The target is a bacterial cupin type-2 domain-containing protein.

Target sequence: MLTRTLSDCEEFVAGDHTVLRELLHPDKQAAKVGYSLAHGKLAAGRRSKWHVLKSSEVYYFIAGEGTFAIDGERCSVTAGSMVYVPPGAKQSLENTGTGDVEFLCLVDPAWRMEDESILE

Starting nanobody, numbered sequentially along the chain: QLQLVESGGGLVQAGGSMRLSCAASGFTGKYEMGWHRQAPGKQRELVAKIALDETYLDDSVKGRFTISRDNTKNTVYLQMNSLKVEDTAVYYCAATVYDPRIATDYWGQGTQVTVSS

A model of the two together, with the target as the first chain:
């Protein structure tokens, strides 16, 4: 059985300025998956830098309020919202609430440095 | 020591063309180069970037500006065609250095581009 608890994962500030903890990566754990999974936070008043991935990405929002932008489109997000980001799309998240925005990210194929670029 | 050395810039008439160059030295590992600009009273904004074997251009310059690189000299170029007065700004070369999930920006001194009518 493979389990990981969020509190045991190292926290880091990602290139887009979100605060992440990686839960699952197929290169680091013995899991037969093609995707990676991370937990993320964005503090009130903050916005992630515009960035692009060659992988697809799914955000699932756990808490907080924000605006998610994909290329020229925008939507509001709250707890329970899901956002699909197609490969190659430009993306940015803004926290429009008063507490942290928290989310999970599924990245498929699994996230790798070679597949991400910051556009800001 | 990390350095970005810009060249080009100056005064040009509307409808004209200009090419900016930026040579990078001392950078290792994964890094990406691009151009930003800051017009008077505005925030600095991305103009063009070469990343992930693709080019990314701000919508306001698509079809007019082209970014290219010469990997043998670690140099990027911004070719600016059909210049408009609103393209007047200080243009900054930038390098983004990646260390797994962290990105750090390094900036050139900036070069003034002035487009007269």
């Amino acid at each position: 059985m493979l389990t990981r608890t969020l509190s045991d994962c190292e926290e880091f500030v990602a290139g887009d300025h979100t605060v992440l903890r990686e839960l699952l990566h197929p290169d680091k754990q013995a899991a037969k998956v093609g995707y990676s999974l991370a937990h993320g936070k964005l503090a009130a008043g903050r916005r992630s830098k515009w960035h692009v991935l060659k992988s697809s990405e799914v955000y699932y929002f756990i808490a907080g309020e924000g605006t998610f932008a994909i290329d020229g489109e925008r939507c509001s997000v709250t707890a329970g919202s899901m956002v699909y980001v197609p490969p190659g799309a430009k993306q940015s998240l803004e926290n429009t609430g008063t507490g942290d925005v928290e989310f999970l990210c599924l990245v498929d194929p699994a996230w790798r440095m070679e597949d991400e670029s910051i556009l800001e | 020591q990390l350095q970005l050395v810009e060249s080009g810039g100056g005064l040009v008439q509307a409808g004209g063309s200009m090419r900016l160059s930026c040579a990078a030295s001392g950078f290792t590992g994964k890094y990406e180069m691009g151009w930003h600009r800051q017009a008077p009273g505005k925030q600095r904004e991305l103009v063009a970037k070469i990343a992930l074997d693709e080019t990314y251009l701000d919508d306001s310059v698509k079809g007019r500006f082209t970014i290219s690189r010469d990997n043998t000299k670690n140099t990027v170029y911004l070719q600016m065609n059909s210049l408009k007065v609103e393209d007047t700004a200080v243009y900054y070369c930038a390098a983004t250095v990646y260390d797994p999930r962290i990105a750090t920006d390094y900036w050139g001194q900036g070069t003034q581009v002035t487009v007269s009518s």

Every structure and binding outcome described here comes from computational prediction, not from measurement.

Step 1. In the binder's CDR3 loop, Ala103 only grazes target Gly15 and Ile118. What does changing Ala103 to Asn do?

Prediction: The variant ranks worse than the start and has no reliable pose. A larger, polar side chain may fit poorly here. The start remains the best design so far, and each step builds on whichever design holds that place.

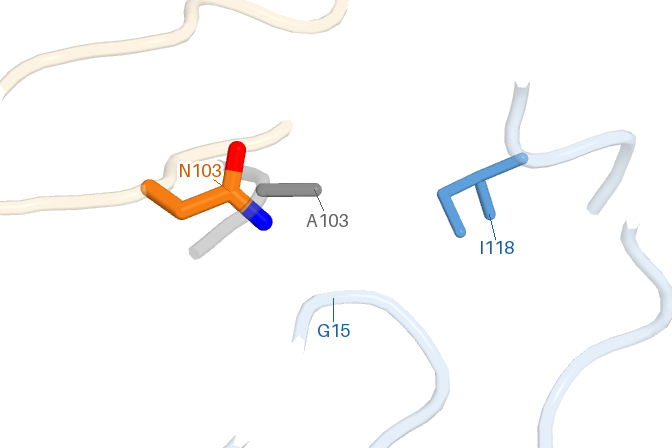
Ala103 to Asn on the earlier pose near target Gly15 and Ile118, with the old side chain gray, the new one orange and target residues blue. Here and below, any dashes link polar atoms that lie close in one sampled model; the discussion ignores those that don't recur across predictions.

Step 2. Binder Lys49, in CDR2, hydrogen-bonds to the backbone of target Ile118. In CDR3, Arg101 rests against target Phe12 and Trp111, forms a salt bridge with Glu22 and shares a backbone hydrogen bond with Gly15. What follows from changing Lys49 to Phe and Arg101 to Val together?

Prediction: Predicted affinity falls, and the binder cannot be placed with confidence. Both replacements remove polar groups that bonded to the target, so either could be responsible.

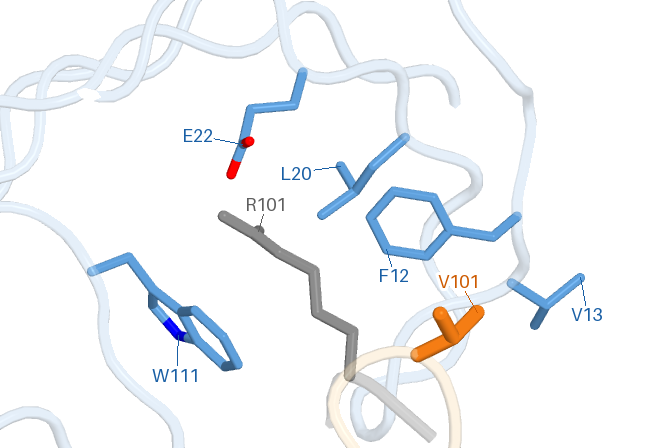
Arg101 to Val, laid onto the earlier pose, near target Phe12, Glu22 and Trp111.

Step 3. Binder Tyr98, in CDR3, lies against target Met113 and Ile118 and hydrogen-bonds to the latter's backbone. How does Tyr98 to Phe fare?

Prediction: It is predicted to bind worse, with no dependable pose. Phenylalanine keeps the ring but lacks the hydroxyl, which suggests that the hydrogen bond matters.

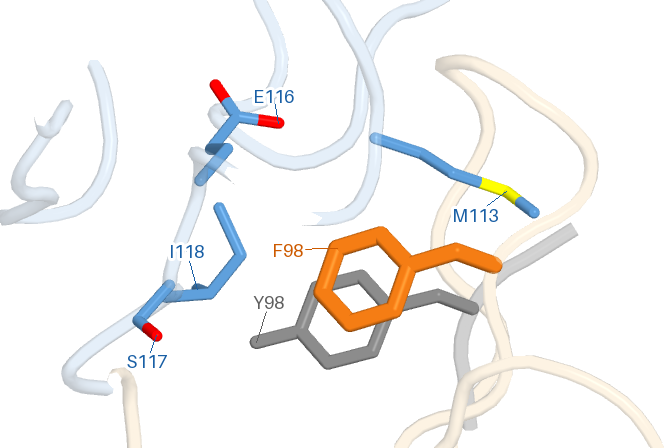
Tyr98 to Phe beside target Met113 and Ile118.

Step 4. In CDR2, binder Tyr56 contacts target Val52 and Leu119. What is the effect of Tyr56 to Asp?

Prediction: This replacement is predicted to impair binding and leaves the pose uncertain. A short, charged side chain is probably a poor partner for two hydrophobic residues.

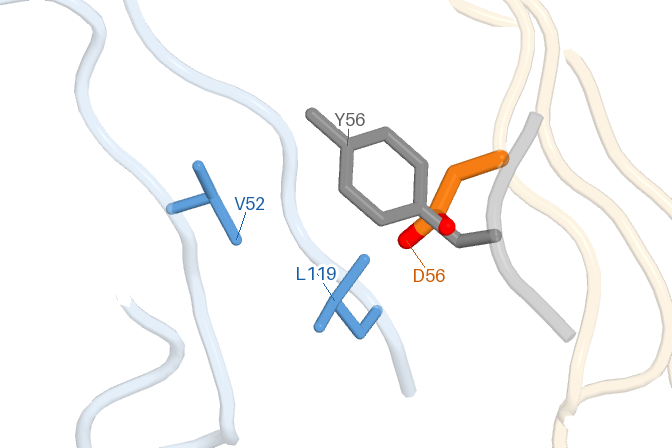
Tyr56 to Asp beside target Val52 and Leu119.

Step 5. Binder Arg101 touches target Phe12 and Trp111 while pairing with Glu22. How does Arg101 to Trp compare?

Prediction: The variant is inferior by the score, and no trustworthy complex emerges. Tryptophan offers a broad surface for packing, but its rigid bulk may not place a hydrogen-bond donor near target Glu22.

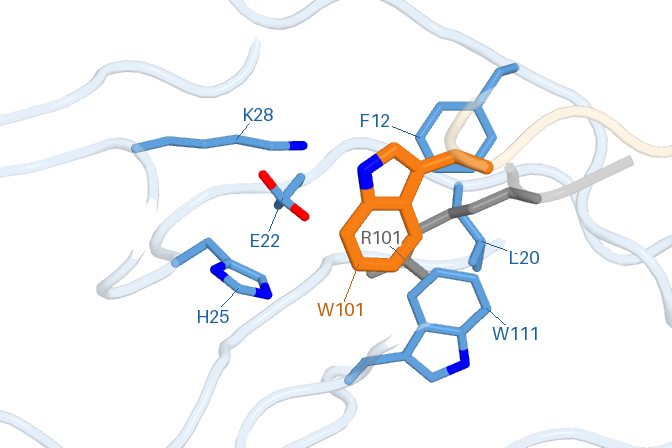
Arg101 to Trp among target Phe12, Leu20, Glu22 and Trp111.

Step 6. With the same aromatic and acidic target neighbors around binder Arg101, what comes of Arg101 to Phe?

Prediction: Predicted affinity falls, again without a reliable pose. Phenylalanine could suit the aromatic neighbors, but it has no polar group to offer target Glu22, a likely cost.

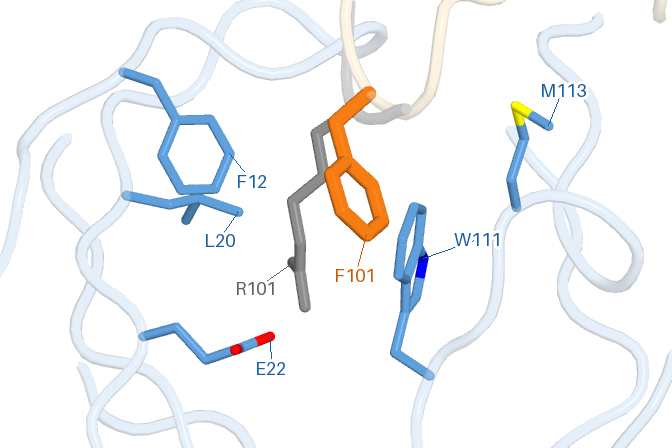
Arg101 to Phe, laid onto the earlier pose, near target Phe12, Glu22 and Trp111.

Step 7. The salt bridge to target Glu22 uses the positive charge of binder Arg101. What happens on changing Arg101 to Lys?

Prediction: The design ranks worse, and its placement is unresolved. Charge alone appears insufficient. Lysine is shorter and lacks the flat guanidinium group that lets arginine lie against rings while donating hydrogen bonds.

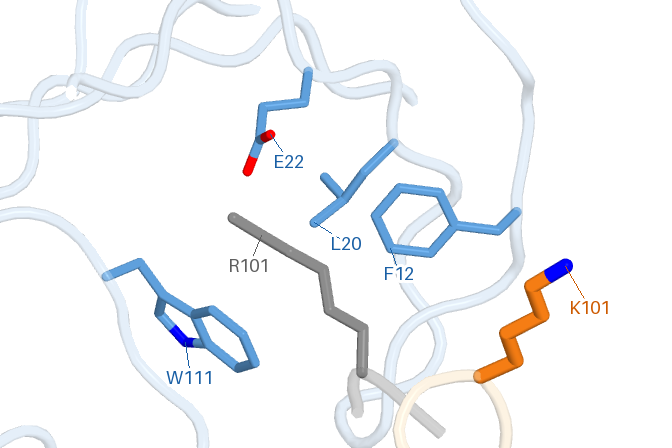
Arg101 to Lys, laid onto the earlier pose, near target Phe12, Glu22 and Trp111.

Step 8. Binder Tyr56 meets target Val52 and Leu119, while binder Arg101 meets target Phe12, Gly15, Glu22 and Trp111. How do Tyr56 to Phe and Arg101 to Tyr fare together?

Prediction: The pair is predicted to impair binding. With two replacements and no dependable pose, the loss cannot be assigned to either. The start is still the best design so far.

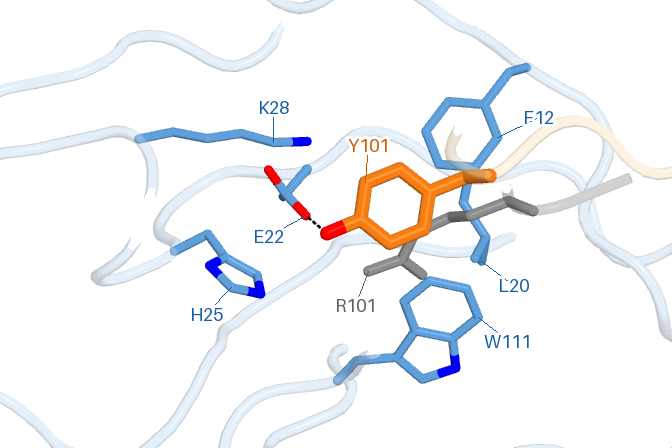
Arg101 to Tyr among target Phe12, Leu20, Glu22 and Trp111.

Step 9. In CDR1, binder Glu32 hydrogen-bonds to target Ser117. What does Glu32 to Asp do?

Prediction: Predicted affinity rises, and Asp32 is carried forward. It keeps the bond to target Ser117, which now also gains a hydrogen bond from binder Lys30 and contact with binder Tyr98. Lys30 gives up its bond to the backbone of target Met113. The shorter acid may let this stretch of the target settle closer to the binder.

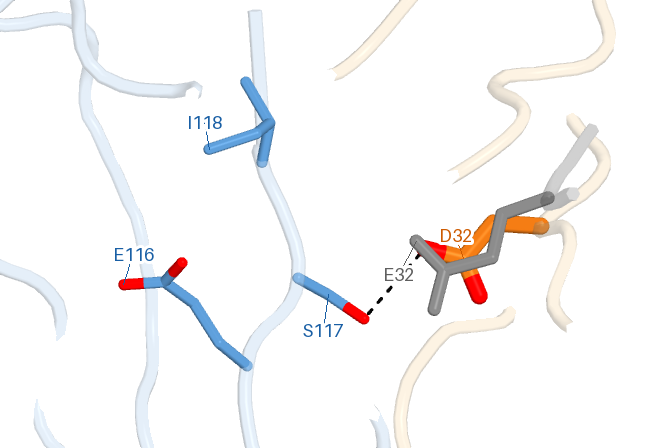
Glu32 to Asp beside target Glu116, Ser117 and Ile118.

Step 10. Binder Tyr98 now touches target Met113, Ser117 and Ile118, still bonding to the Ile118 backbone. How does Tyr98 to His compare?

Prediction: It ranks far worse than the best design so far and yields no reliable pose. Histidine can donate a hydrogen bond but has less reach. Together with step 3, this suggests that the position needs both tyrosine's ring and the hydroxyl at its tip.

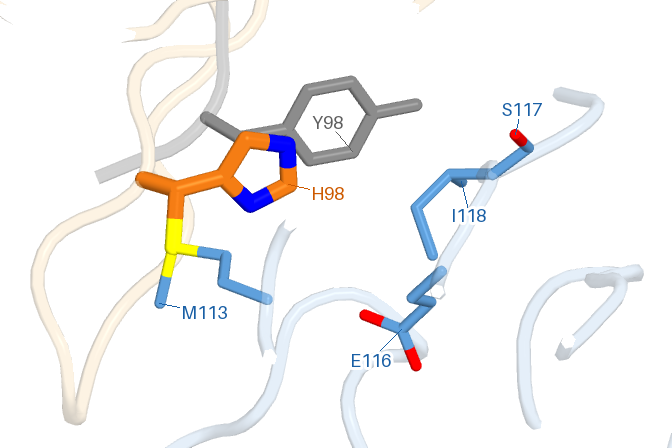
Tyr98 to His beside target Met113, Ser117 and Ile118.

Step 11. Binder Lys49 bonds to the backbone of target Ile118 and lies along Leu119. What is the effect of Lys49 to Phe alone?

Prediction: Predicted affinity falls sharply, and the pose becomes uncertain. A phenyl ring might cover leucine, but it cannot donate a hydrogen bond to a backbone carbonyl, and it may be too wide for the space.

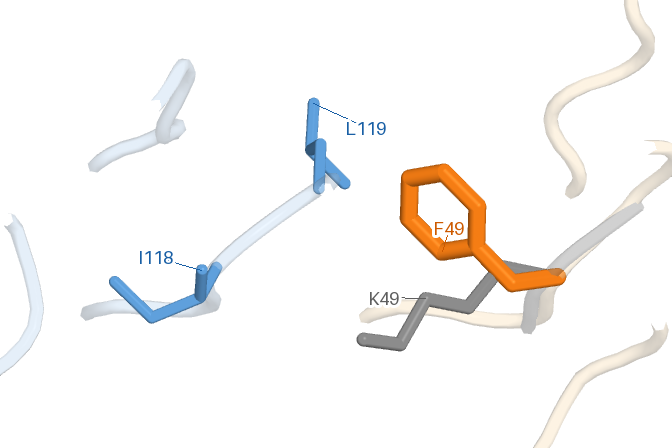
Binder Lys49 to Phe, laid onto the earlier pose, near target Ile118 and Leu119.

Step 12. Binder Asp99, in CDR3, makes only marginal contact with target Met113. What follows from Asp99 to Ser?

Prediction: The variant is predicted to bind far worse and cannot be placed reliably. Target contacts do not explain this; the aspartate may help hold CDR3 in shape.

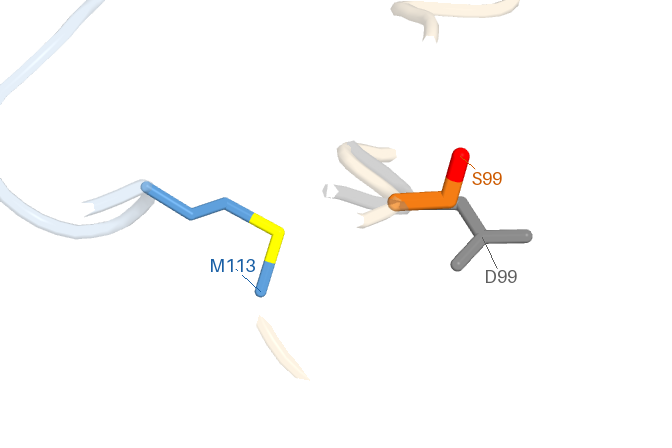
Asp99 to Ser near target Met113.

Step 13. Next along the loop, binder Pro100 also just brushes target Met113. What follows from Pro100 to Gly?

Prediction: This variant ranks far better and becomes the best design so far. Gly100 only skims target Trp111 and Met113, while binder Lys30 regains its bond to the Met113 backbone. The benefit is probably indirect: proline's ring restricts the backbone, and removing it may let the neighboring residues sit more comfortably on the target.

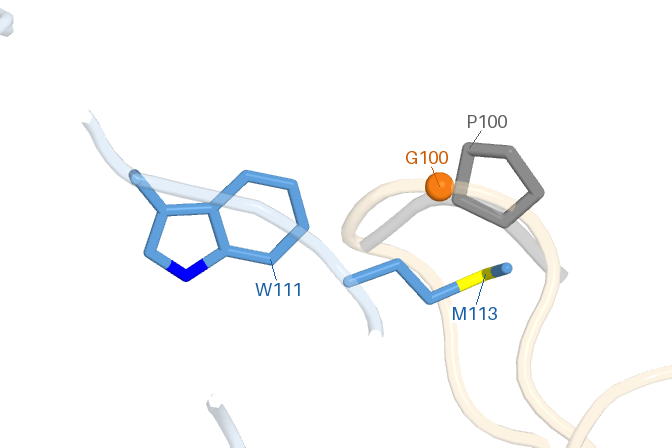
Pro100 to Gly near target Trp111 and Met113.

Step 14. Binder Gly100 lightly touches target Trp111 and Met113. Binder Arg101 lies against target Phe12, Leu20 and Trp111 and bonds to Gly15 and Glu22. How do Gly100 to Gln and Arg101 to Tyr fare together?

Prediction: The pair is predicted to improve binding, and both are carried forward. Gln100 makes the same faint contacts as glycine. Tyr101 fits against target Phe12, Leu20, Glu22 and Trp111, keeps the backbone bond to Gly15, and exchanges the salt bridge for a hydrogen bond to Glu22.

A ring with a polar tip plausibly suits this mixed patch, though neither replacement can be credited alone. Tyr101 also appeared in step 8, so the accompanying replacement or the different background probably matters.

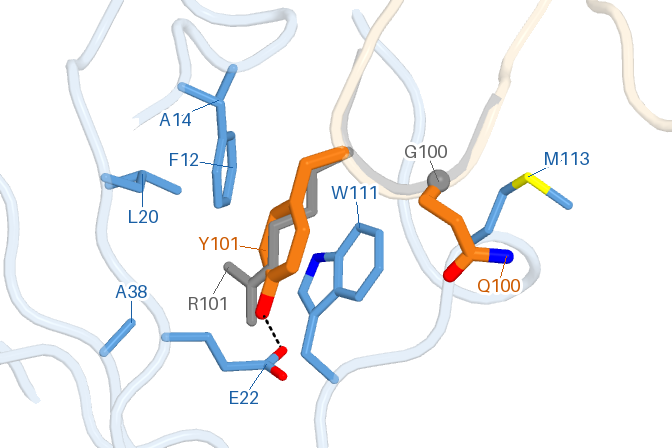
Arg101 to Tyr and Gly100 to Gln among target Phe12, Leu20, Glu22, Trp111 and Met113.

Step 15. Binder Asp32 bonds to target Ser117, and binder Lys49 engages the target's Ile118 backbone and Leu119. What comes of Asp32 to Leu with Lys49 to Ile?

Prediction: The result is far inferior by the score, with no trustworthy pose. Neither new side chain can form hydrogen bonds, which likely leaves polar target groups without partners. Their separate effects are unknown.

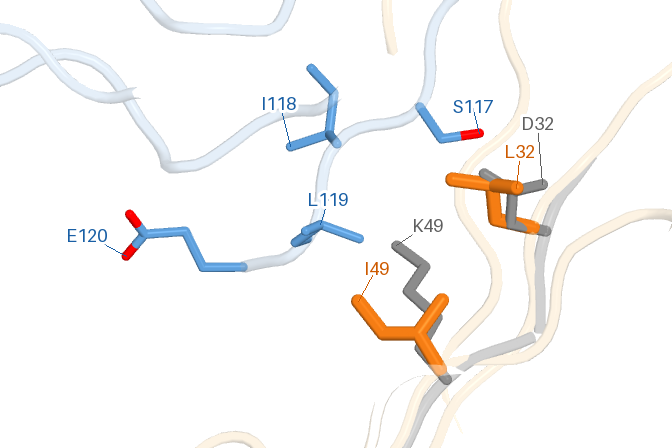
Binder Lys49 to Ile and Asp32 to Leu, laid onto the earlier pose, near target Ser117, Ile118 and Leu119.

Step 16. Binder Ala103 still has slight contact with target Gly15 and Ile118. What does Ala103 to Arg do?

Prediction: Predicted affinity falls steeply, and the binder's placement is unclear. As with asparagine in step 1, a larger polar side chain may crowd this spot or disturb the loop.

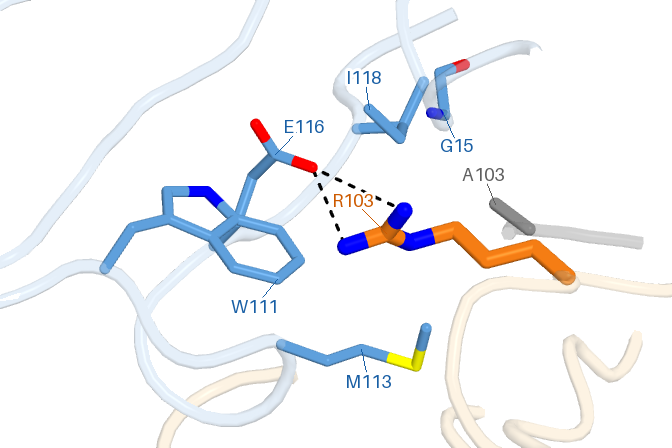
Ala103 to Arg among target Gly15, Trp111, Met113 and Ile118.

Step 17. Binder Asp99 continues to graze target Met113. How does Asp99 to Pro compare?

Prediction: It ranks far worse and gives no dependable pose. So faint a contact cannot account for the loss. Since serine also fared badly, a role for aspartate in shaping the loop seems plausible.

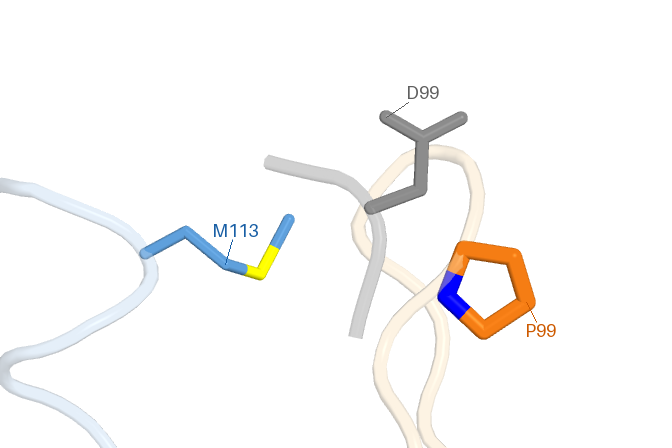
Asp99 to Pro near target Met113.

Step 18. In CDR2, binder Leu52 nestles among target Val52, Lys54, Asp115, Glu116 and Ser117. What is the effect of Leu52 to Tyr?

Prediction: The variant is predicted to bind worse, so leucine stays. Tyr52 has no consistent contact with the target, and target Met113 loses both its backbone bond to binder Lys30 and its packing with binder Tyr98. The ring is probably too large for the space that leucine fills.

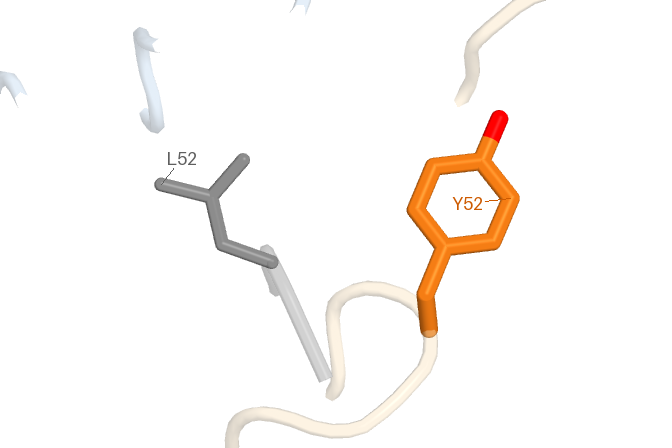
Binder Leu52 to Tyr, with the old binder laid onto the new pose and no target residue close enough to draw.

The best design overall is that of step 14. It differs from the start by Glu32 to Asp, Pro100 to Gln and Arg101 to Tyr, ranks far better, and has a confidently predicted interface.

Final sequence: QLQLVESGGGLVQAGGSMRLSCAASGFTGKYDMGWHRQAPGKQRELVAKIALDETYLDDSVKGRFTISRDNTKNTVYLQMNSLKVEDTAVYYCAATVYDQYIATDYWGQGTQVTVSS

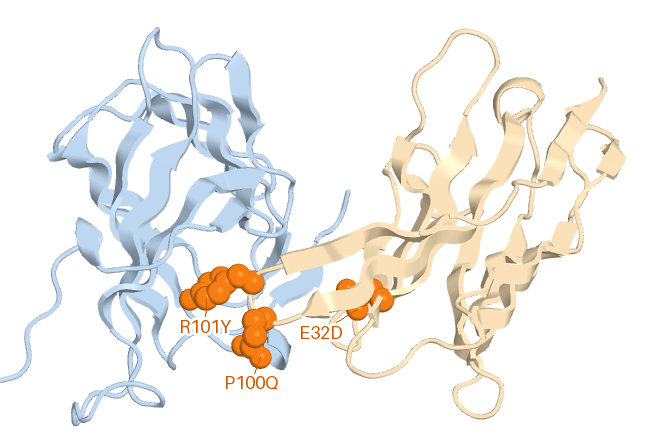
The whole final complex, with the target pale blue, the binder pale orange and side chains that differ from the start as orange spheres.

The predictions favor a binder that grips the target's stretch from Met113 to Leu119 through both hydrogen bonds and packing. On the binder, that means donors to the target backbone at Lys30, Lys49 and Tyr98, a short acid at position 32 for target Ser117, and hydrophobic surface at Leu46, Leu52 and Tyr56. Binder Asp105 adds a salt bridge to the target's own Lys49.

At the patch formed by target Phe12, Leu20, Glu22 and Trp111, they favor a side chain at binder position 101 that offers a flat surface and a hydrogen-bond donor reaching Glu22, as arginine does and as tyrosine does in the final design. Nearby in CDR3, they favor Asp99, a small Ala103, and glycine or glutamine over proline at position 100, although these residues scarcely touch the target.

They argue against stripping hydrogen-bonding groups from the binder's interface, shortening Tyr98, placing an acid at position 56, or adding bulk at positions 52 and 103.